The target was a response regulatory domain-containing protein from Tengunoibacter tsumagoiensis, or possibly one domain of it. Its site combined a largely hydrophobic helical surface with neighbouring loops.

Target sequence: MDQAQKAVIIKPWNSVHAIIELQLRLELFSVKSYEDHLIALSELPQLVMKPDLIVIDLTVKNLPSIVAGIQSCCPNVRLIVLVDEKETKLAEDIRRLHNTHVLFKPFTVKTLLDLVRGDIYVEPTETN

Starting minibinder, 68 residues: MNQKETLELYLKILKREFKKYKDKKQIKRVDKIEKELIKIDETDPKLKKLIAMAQESLSVYLLNIAKQ

Predicted structure:
């Protein structure tokens, strides 16, 4: 059992946020949640123990810059960025970043878990 | 908190959301999962099946809110 895994969620609070947190706890992560990305950005550089995983769901124009900034302070982190399925150009920009993965909304639990477990190159919509 | 307790909270949130949408099928499905969960402890191999059933309900919920 690996209890050293740490996750951060940056997403406005709602029932989806709460359920993602519980889902990550089922995957044995300790989870810290931020509903305000400005607070998250100010605190992440100061953490002694950097997270292994960050899940991001933000509707902001500068999302790729925010993701790149997180990578600068957490260079080994795996990033999962939730993106509206119609935002294909934004998804392409985000996928160019190191260790950064896109999860299109709406998503299934299977697709989320495949990304959490480190499966790179998860197919769009999946199969089985 | 163990995986049984985590699943209990997961189901509580799902049921609250399905009640807002008045989704009687999913409310009954969550109730059935809760009834089975009460009967087992955290070491019971059925727990993985109940988690999977709850995850199917979550996927239904996520599709519903995407449609509004």
């Amino acid at each position: 059992m690996d209890q050293a895994q740490k996750a951060v969620i940056i997403k406005p609070w709602n029932s989806v946020h709460a359920i993602i947190e519980l889902q990550l706890r089922l995957e044995l992560f300790s989870v810290k949640s931020y509903e305000d990305h400005l607070i998250a950005l100010s605190e992440l550089p100061q953490l002694v123990m950097k997270p292994d995983l960050i899940v991001i769901d933000l509707t902001v124009k500068n999302l790729p810059s925010i993701v790149a900034g997180i990578q600068s302070c957490c260079p080994n982190v795996r990033l999962i960025v939730l993106v509206d399925e119609k935002e294909t150009k934004l998804a392409e920009d985000i996928r160019r970043l190191h260790n950064t993965h896109v999860l299109f909304k709406p998503f299934t639990v299977k697709t989320l878990l495949d990304l959490v477990r480190g499966d790179i190159y998860v197919e769009p919509t999946e199969t089985n | 908190m163990n995986q049984k307790e985590t699943l209990e909270l997961y189901l509580k949130i799902l049921k609250r959301e399905f009640k807002k949408y008045k989704d009687k099928k999913q409310i009954k499905r969550v109730d059935k999962i809760e009834k089975e969960l009460i009967k087992i402890d955290e070491t019971d191999p059925k727990l993985k099946k109940l988690i999977a059933m709850a995850q199917e309900s979550l996927s239904v919920y996520l599709l519903n809110i995407a449609k509004q």

All structures and effects on binding were computed, not measured, and reflect how a structure prediction model judged the interface.

Binder helix 1 lay along target Ser15, Ile19, Leu22, Gln23 and Leu26, while helix 3 and the following loop reached target Pro106, Phe107 and Val109. Below, residues belong to the binder unless marked as the target's.

The first candidate paired Ile13→Leu in helix 1 with Leu58→Ile in helix 3. Both original residues touched target Ile19, and Leu58 also met target Val109. Predicted binding was essentially unchanged, so the starting design stayed. Leu13 added target Ala18 and Ile58 kept the same partners, suggesting that these isomers filled the space comparably.

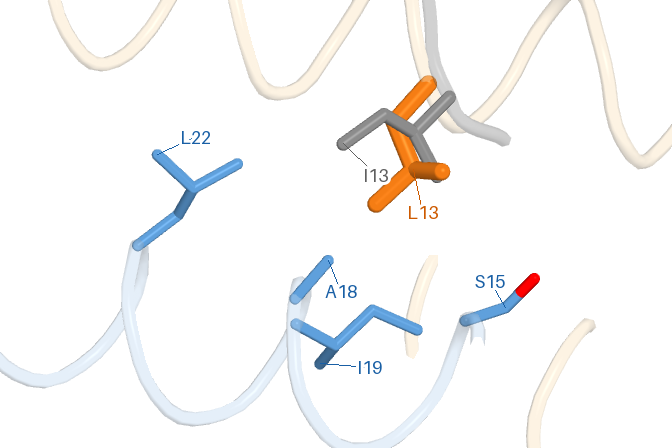
Ile13→Leu near target Ala18 and Ile19, with the old side chain gray, the new one orange and target residues blue. The close-ups each come from a single predicted structure, whose polar contacts are dashed; the discussion ignores those that don't recur across predictions.

Gln55→Phe replaced a helix 3 residue resting against target Val109. The modelled interface deteriorated sharply, and the binder could not be placed reliably. A rigid ring may not have fitted where the flexible, polar glutamine did.

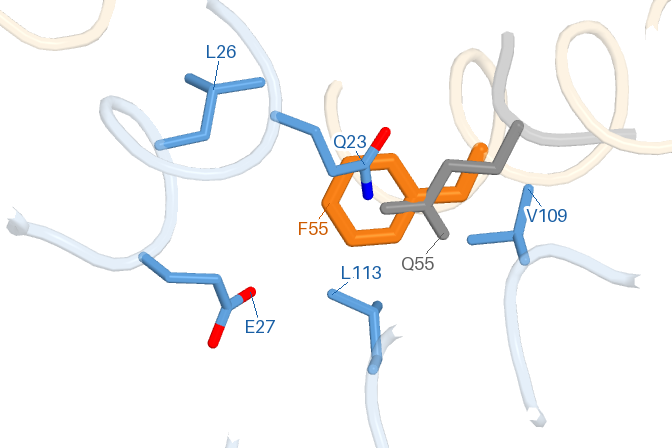
Gln55→Phe with target Gln23, Leu26, Val109 and Leu113.

Next came Thr6→Phe, at a helix 1 contact with target Leu22 and Leu26, and Ala66→Val, at a loop contact with target Pro106. This candidate was expected to be a much weaker binder. No dependable pose emerged, and either larger side chain might have caused crowding.

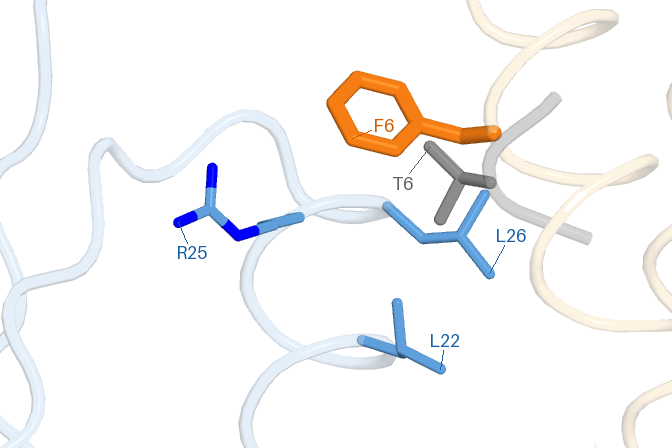
Thr6→Phe with target Leu22, Arg25 and Leu26.

Gln3→Trp and Glu17→Leu changed helix 1 residues that hydrogen-bonded to the target's Leu26 backbone and Ser15, respectively. Predicted binding fell steeply. The binder's placement was uncertain, perhaps because these polar links had helped align the helix.

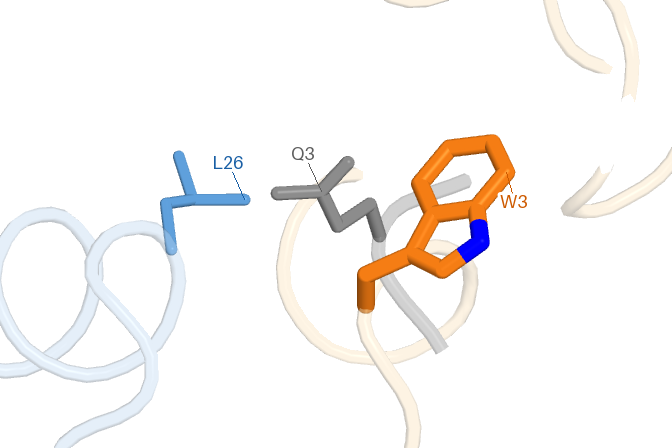
Gln3→Trp beside target Leu26.

Leu9→Phe was combined with Tyr10→Phe in helix 1. Leu9 touched target Leu22, while Tyr10 lay against target Ile19, Leu22 and Leu26 and hydrogen-bonded to target Gln23. The pair was expected to reduce affinity. Phe9 kept its partner, but Phe10 touched only target Gln23 and Leu26. The missing hydroxyl was a plausible cause, though not an isolated one.

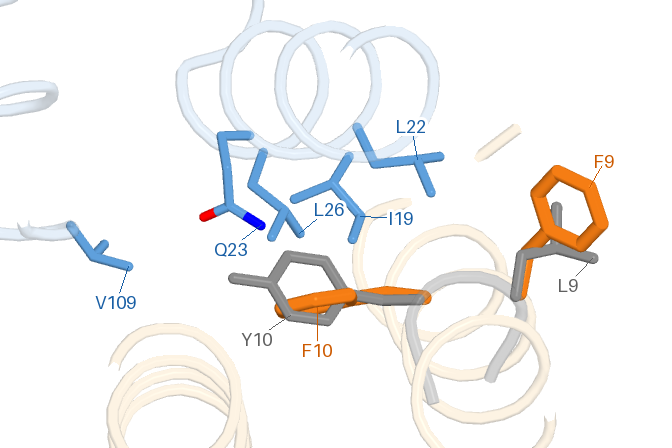
Tyr10→Phe and Leu9→Phe with target Ile19, Leu22, Gln23 and Leu26.

In helix 3, Leu58→Asp and Leu62→Phe altered contacts with target Ile19 and Val109, and with target Val16 and Phe107, respectively. The modelled interface improved, making this the best design so far. The pose shifted: Phe62 lay on target Thr108 and Val109, while Asp58 only grazed target Thr108 and Lys110. Gln55, Ala66 and Lys67 gained contacts with target Leu113, Phe107 and Pro106, respectively, which may have outweighed losses along helix 1.

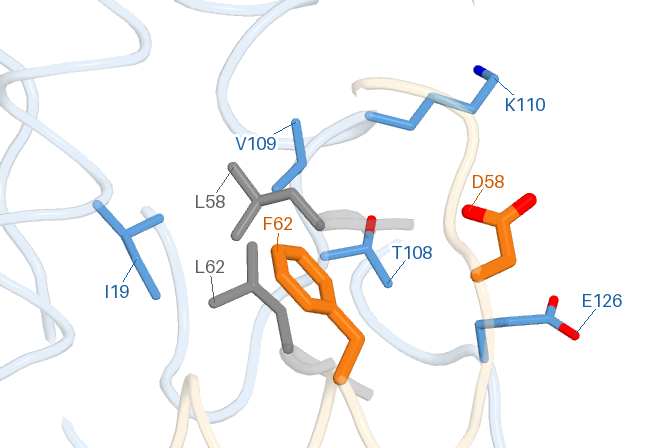
Leu62→Phe and Leu58→Asp near target Thr108, Val109 and Lys110, with the old binder laid onto the new pose.

On that background, Leu7→Trp enlarged a helix 1 residue that only brushed target Leu26. Predicted binding was greatly reduced, with no trustworthy pose. Such a marginal contact did not explain the loss.

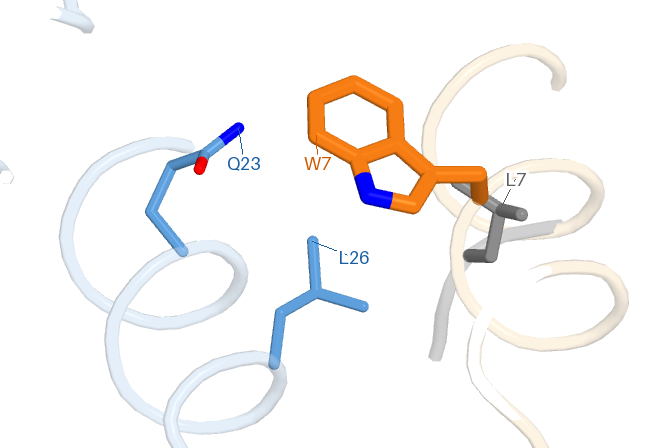
Leu7→Trp with target Gln23 and Leu26.

Tyr10→Trp came with Phe62→Leu. Tyr10 had been touching target Ile19, Leu22 and Gln23, and Phe62 target Thr108 and Val109. The candidate was expected to be a weaker binder. Trp10 reached target Leu26 and Val109 but lacked the hydrogen bond to target Gln23, and Leu62 made no persistent contact. Either loss could have mattered.

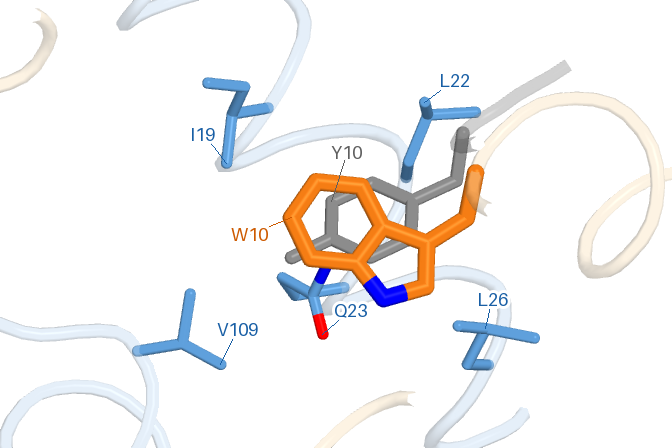
Tyr10→Trp among target Ile19, Gln23, Leu26 and Val109.

Leu7→Glu put a charge where leucine skimmed target Leu26. The modelled interface deteriorated severely, leaving the pose unresolved. Since both an aromatic and an acidic replacement fared badly, Leu7 may have supported the binder's own helical packing.

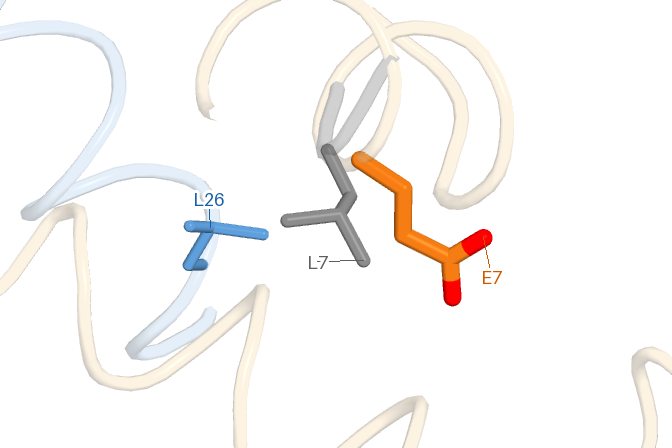
Leu7→Glu near target Leu26, with the variant laid onto the earlier design's pose.

Asp58→Leu and Ser59→Asp moved the acidic group one step along helix 3. Asp58 had lightly touched target Thr108 and Lys110, and Ser59 had no consistent partner. Predicted binding was improved, and both mutations were carried forward. Leu58 again covered target Ile19 and Val109, while Asp59 met target Thr108 and hydrogen-bonded to the target's Val109 backbone. Helix 1 also recovered contacts. The arrangement probably matched leucine to a hydrophobic patch and the carboxylate to a backbone amide.

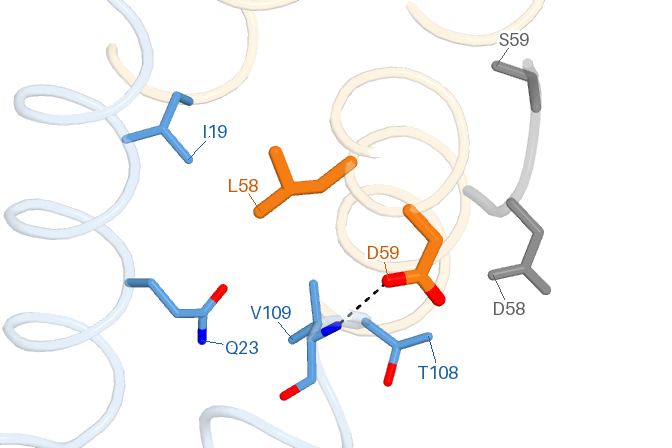
Asp58→Leu and Ser59→Asp near target Ile19, Thr108 and Val109, with the old binder laid onto the new pose.

Tyr10→Lys replaced the ring spanning target Ile19, Leu22, Gln23 and Leu26. It was expected to reduce affinity. Lysine still hydrogen-bonded to target Gln23 and touched target Leu22 and Leu26, but no longer reached target Ile19, suggesting that the ring's breadth mattered too.

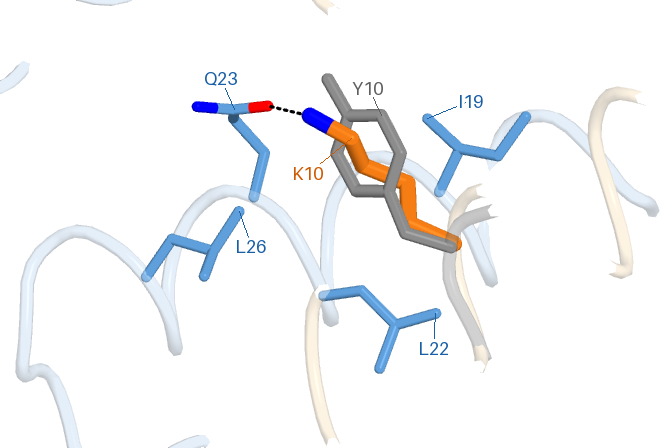
Tyr10→Lys with target Ile19, Leu22, Gln23 and Leu26.

Leu9→Val shortened a side chain lying against target Leu22. Predicted binding was reduced. The contact survived, so the cause may have been looser packing or valine's poorer fit to a helix.

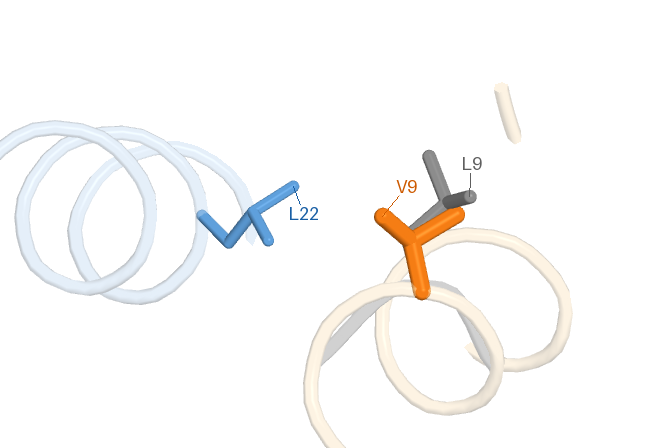
Leu9→Val beside target Leu22.

Thr6→Ser and Ile13→Arg were tried together, where threonine met target Leu22 and Leu26 and isoleucine met target Ile19. A far weaker binder was predicted, and its position could not be established. Burying a charge against a hydrophobic surface was a likely cost, though serine could have contributed.

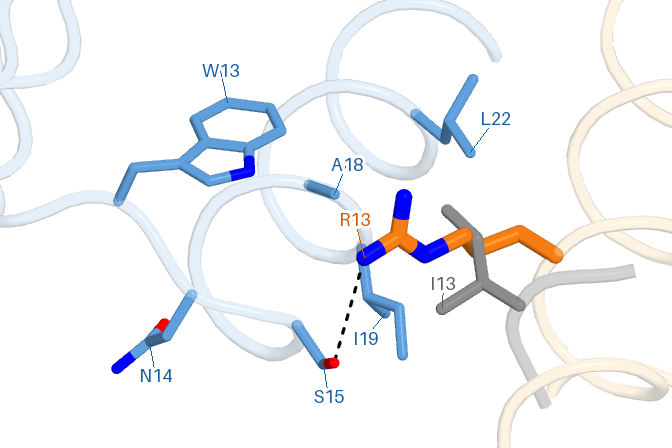
Ile13→Arg with target Ser15, Ala18, Ile19 and Leu22.

Gln68→Tyr changed the C-terminal loop residue, which had no lasting contact with the target. The mutation was expected to enhance affinity and joined the best design so far. Tyr68 nestled against target Val16, Lys105, Pro106 and Phe107 and hydrogen-bonded to the target's Phe107 backbone. Its own backbone bonded to target Lys11 and Asn14, and that of Lys67 to target Asn14. The ring apparently anchored a loose tail.

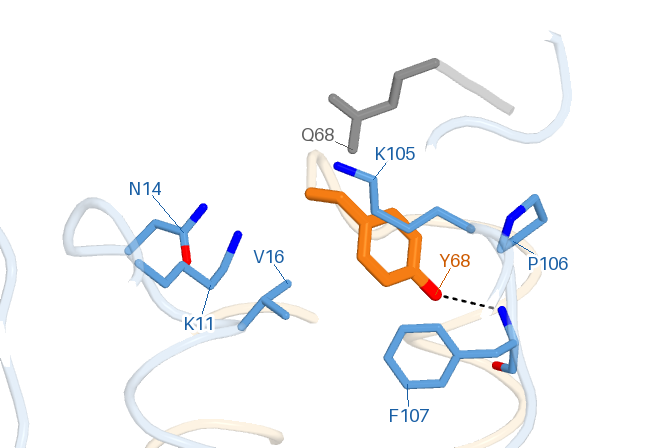
Gln68→Tyr near target Val16, Lys105, Pro106 and Phe107, with the old binder laid onto the new pose.

Gln3→Lys accompanied Phe62→Leu. Gln3 bonded to the target's Leu26 backbone, and Phe62 now touched target Phe107 and Val109. Predicted binding stayed about level, and neither was kept. Lys3 lost the hydrogen bond but touched target Leu26 and Leu28, while Leu62 retained only target Phe107. The effects may have been small or offsetting.

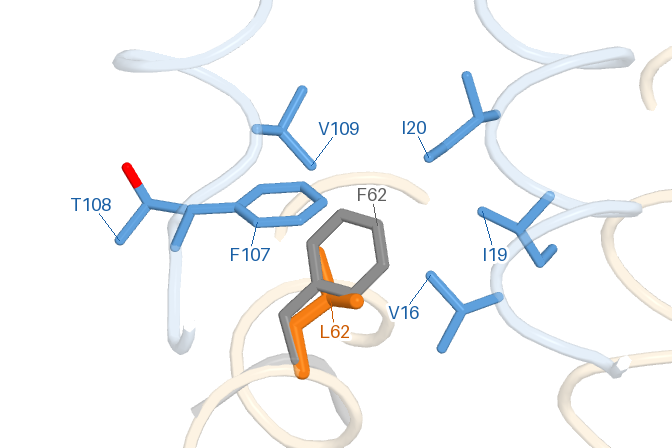
Phe62→Leu with target Val16, Phe107 and Val109.

Another candidate joined Thr6→Ser, beside target Leu22 and Leu26, to Ile13→Phe, over target Ala18 and Ile19. The modelled interface deteriorated greatly. Ser6 traded target Leu22 for Arg25, Phe13 spread across target Ser15, Ile19 and Leu22, and Leu14, Arg16 and Glu17 lost contacts. The ring may have displaced its neighbours, but Thr6→Ser, also present in the Ile13→Arg candidate, remained a suspect.

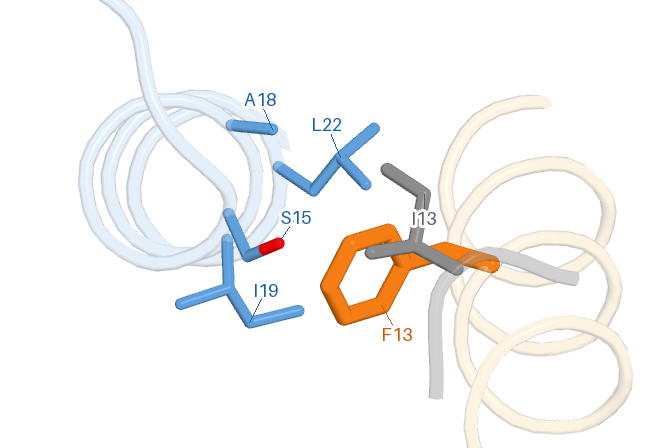
Ile13→Phe with target Ser15, Ala18, Ile19 and Leu22.

Met1→Ser, at the N-terminus, and Leu7→Met changed residues in glancing contact with target Leu22 and Leu26, respectively. Predicted binding was reduced. Ser1 had no stable partner, Met7 stayed peripheral, and Leu14 lost target Ile19. These small shifts offered no clear explanation.

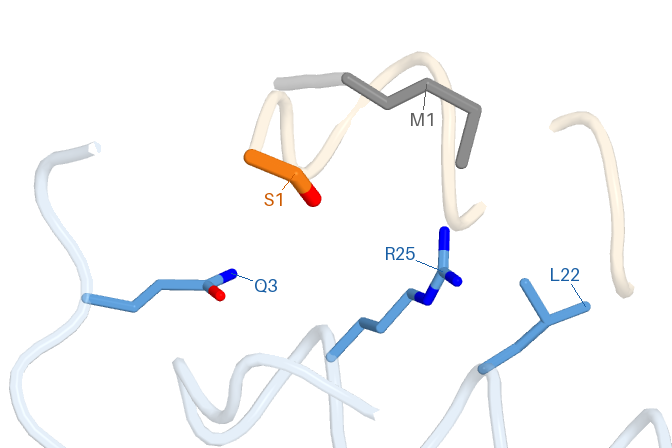
Met1→Ser with target Gln3, Leu22 and Arg25.

Asp59→Ala was paired with Phe62→Leu. Asp59 engaged target Thr108 and the target's Val109 backbone, and Phe62 covered target Phe107 and Val109. Together they were expected to reduce affinity sharply. Ala59 scarcely reached target Val109, Leu62 kept only target Phe107, and Arg16 and Lys67 lost hydrogen bonds. Because Leu62 had been tolerated alongside Lys3, losing the carboxylate seemed the likelier cause, although it was not tested alone.

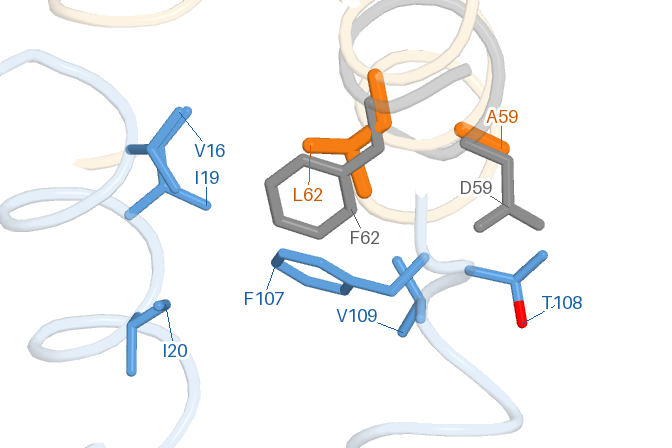
Phe62→Leu and Asp59→Ala with target Phe107, Thr108 and Val109.

Tyr10→Leu replaced the ring that touched target Leu22 and Leu26 and hydrogen-bonded to target Gln23. The modelled interface deteriorated. Leu10 met only target Ile19 and Leu22, and Leu14, Asp59 and Leu63 lost contacts. Leucine probably lacked both the reach and the polar tip suited to this spot.

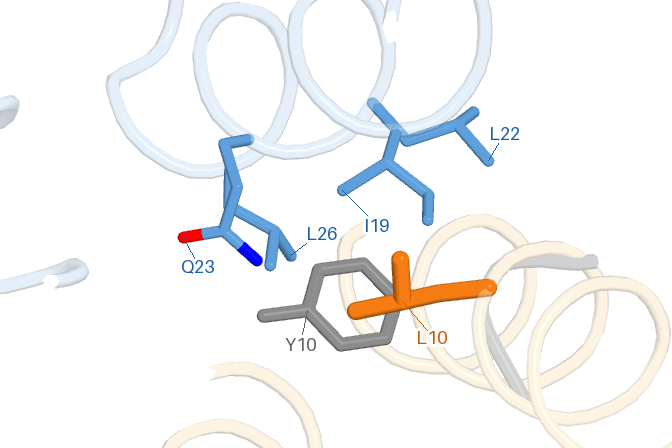
Tyr10→Leu with target Ile19, Leu22, Gln23 and Leu26.

The best design overall carried Ser59→Asp, Leu62→Phe and Gln68→Tyr, with Leu58 restored. Its interface was confidently modelled, and it was expected to be a much stronger binder than the starting design.

Final sequence: MNQKETLELYLKILKREFKKYKDKKQIKRVDKIEKELIKIDETDPKLKKLIAMAQESLDVYFLNIAKY

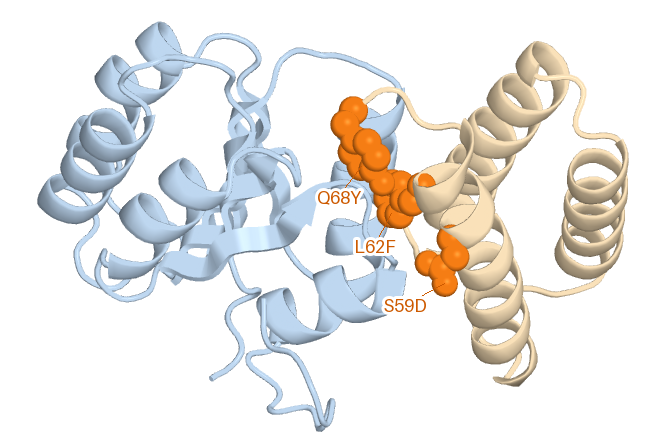
The final complex, with the target pale blue, the binder pale orange and side chains that differ from the start as orange spheres.

On helix 1, the predictions favored tyrosine at position 10, whose ring covered target Leu22 and Leu26 while its hydroxyl reached target Gln23. Around it they favored leucines at 7 and 9, isoleucine or leucine at 13 against target Ile19, and keeping Thr6 and the polar partners of target Ser15. On helix 3, the preferred combination was an aliphatic residue at 58, aspartate at 59 facing the target's Val109 backbone, and a hydrophobic residue such as phenylalanine at 62. Tyrosine at 68, against the target's Pro106 and Phe107 loop, gave the only predicted gain traced to a single mutation.

The predictions argued against replacing Tyr10, shortening Leu9, putting tryptophan or glutamate at 7, or placing phenylalanine at 55. On the less certain evidence of paired mutations, they also disfavored changing Thr6, putting a charge or ring at 13, and trimming Asp59 to alanine.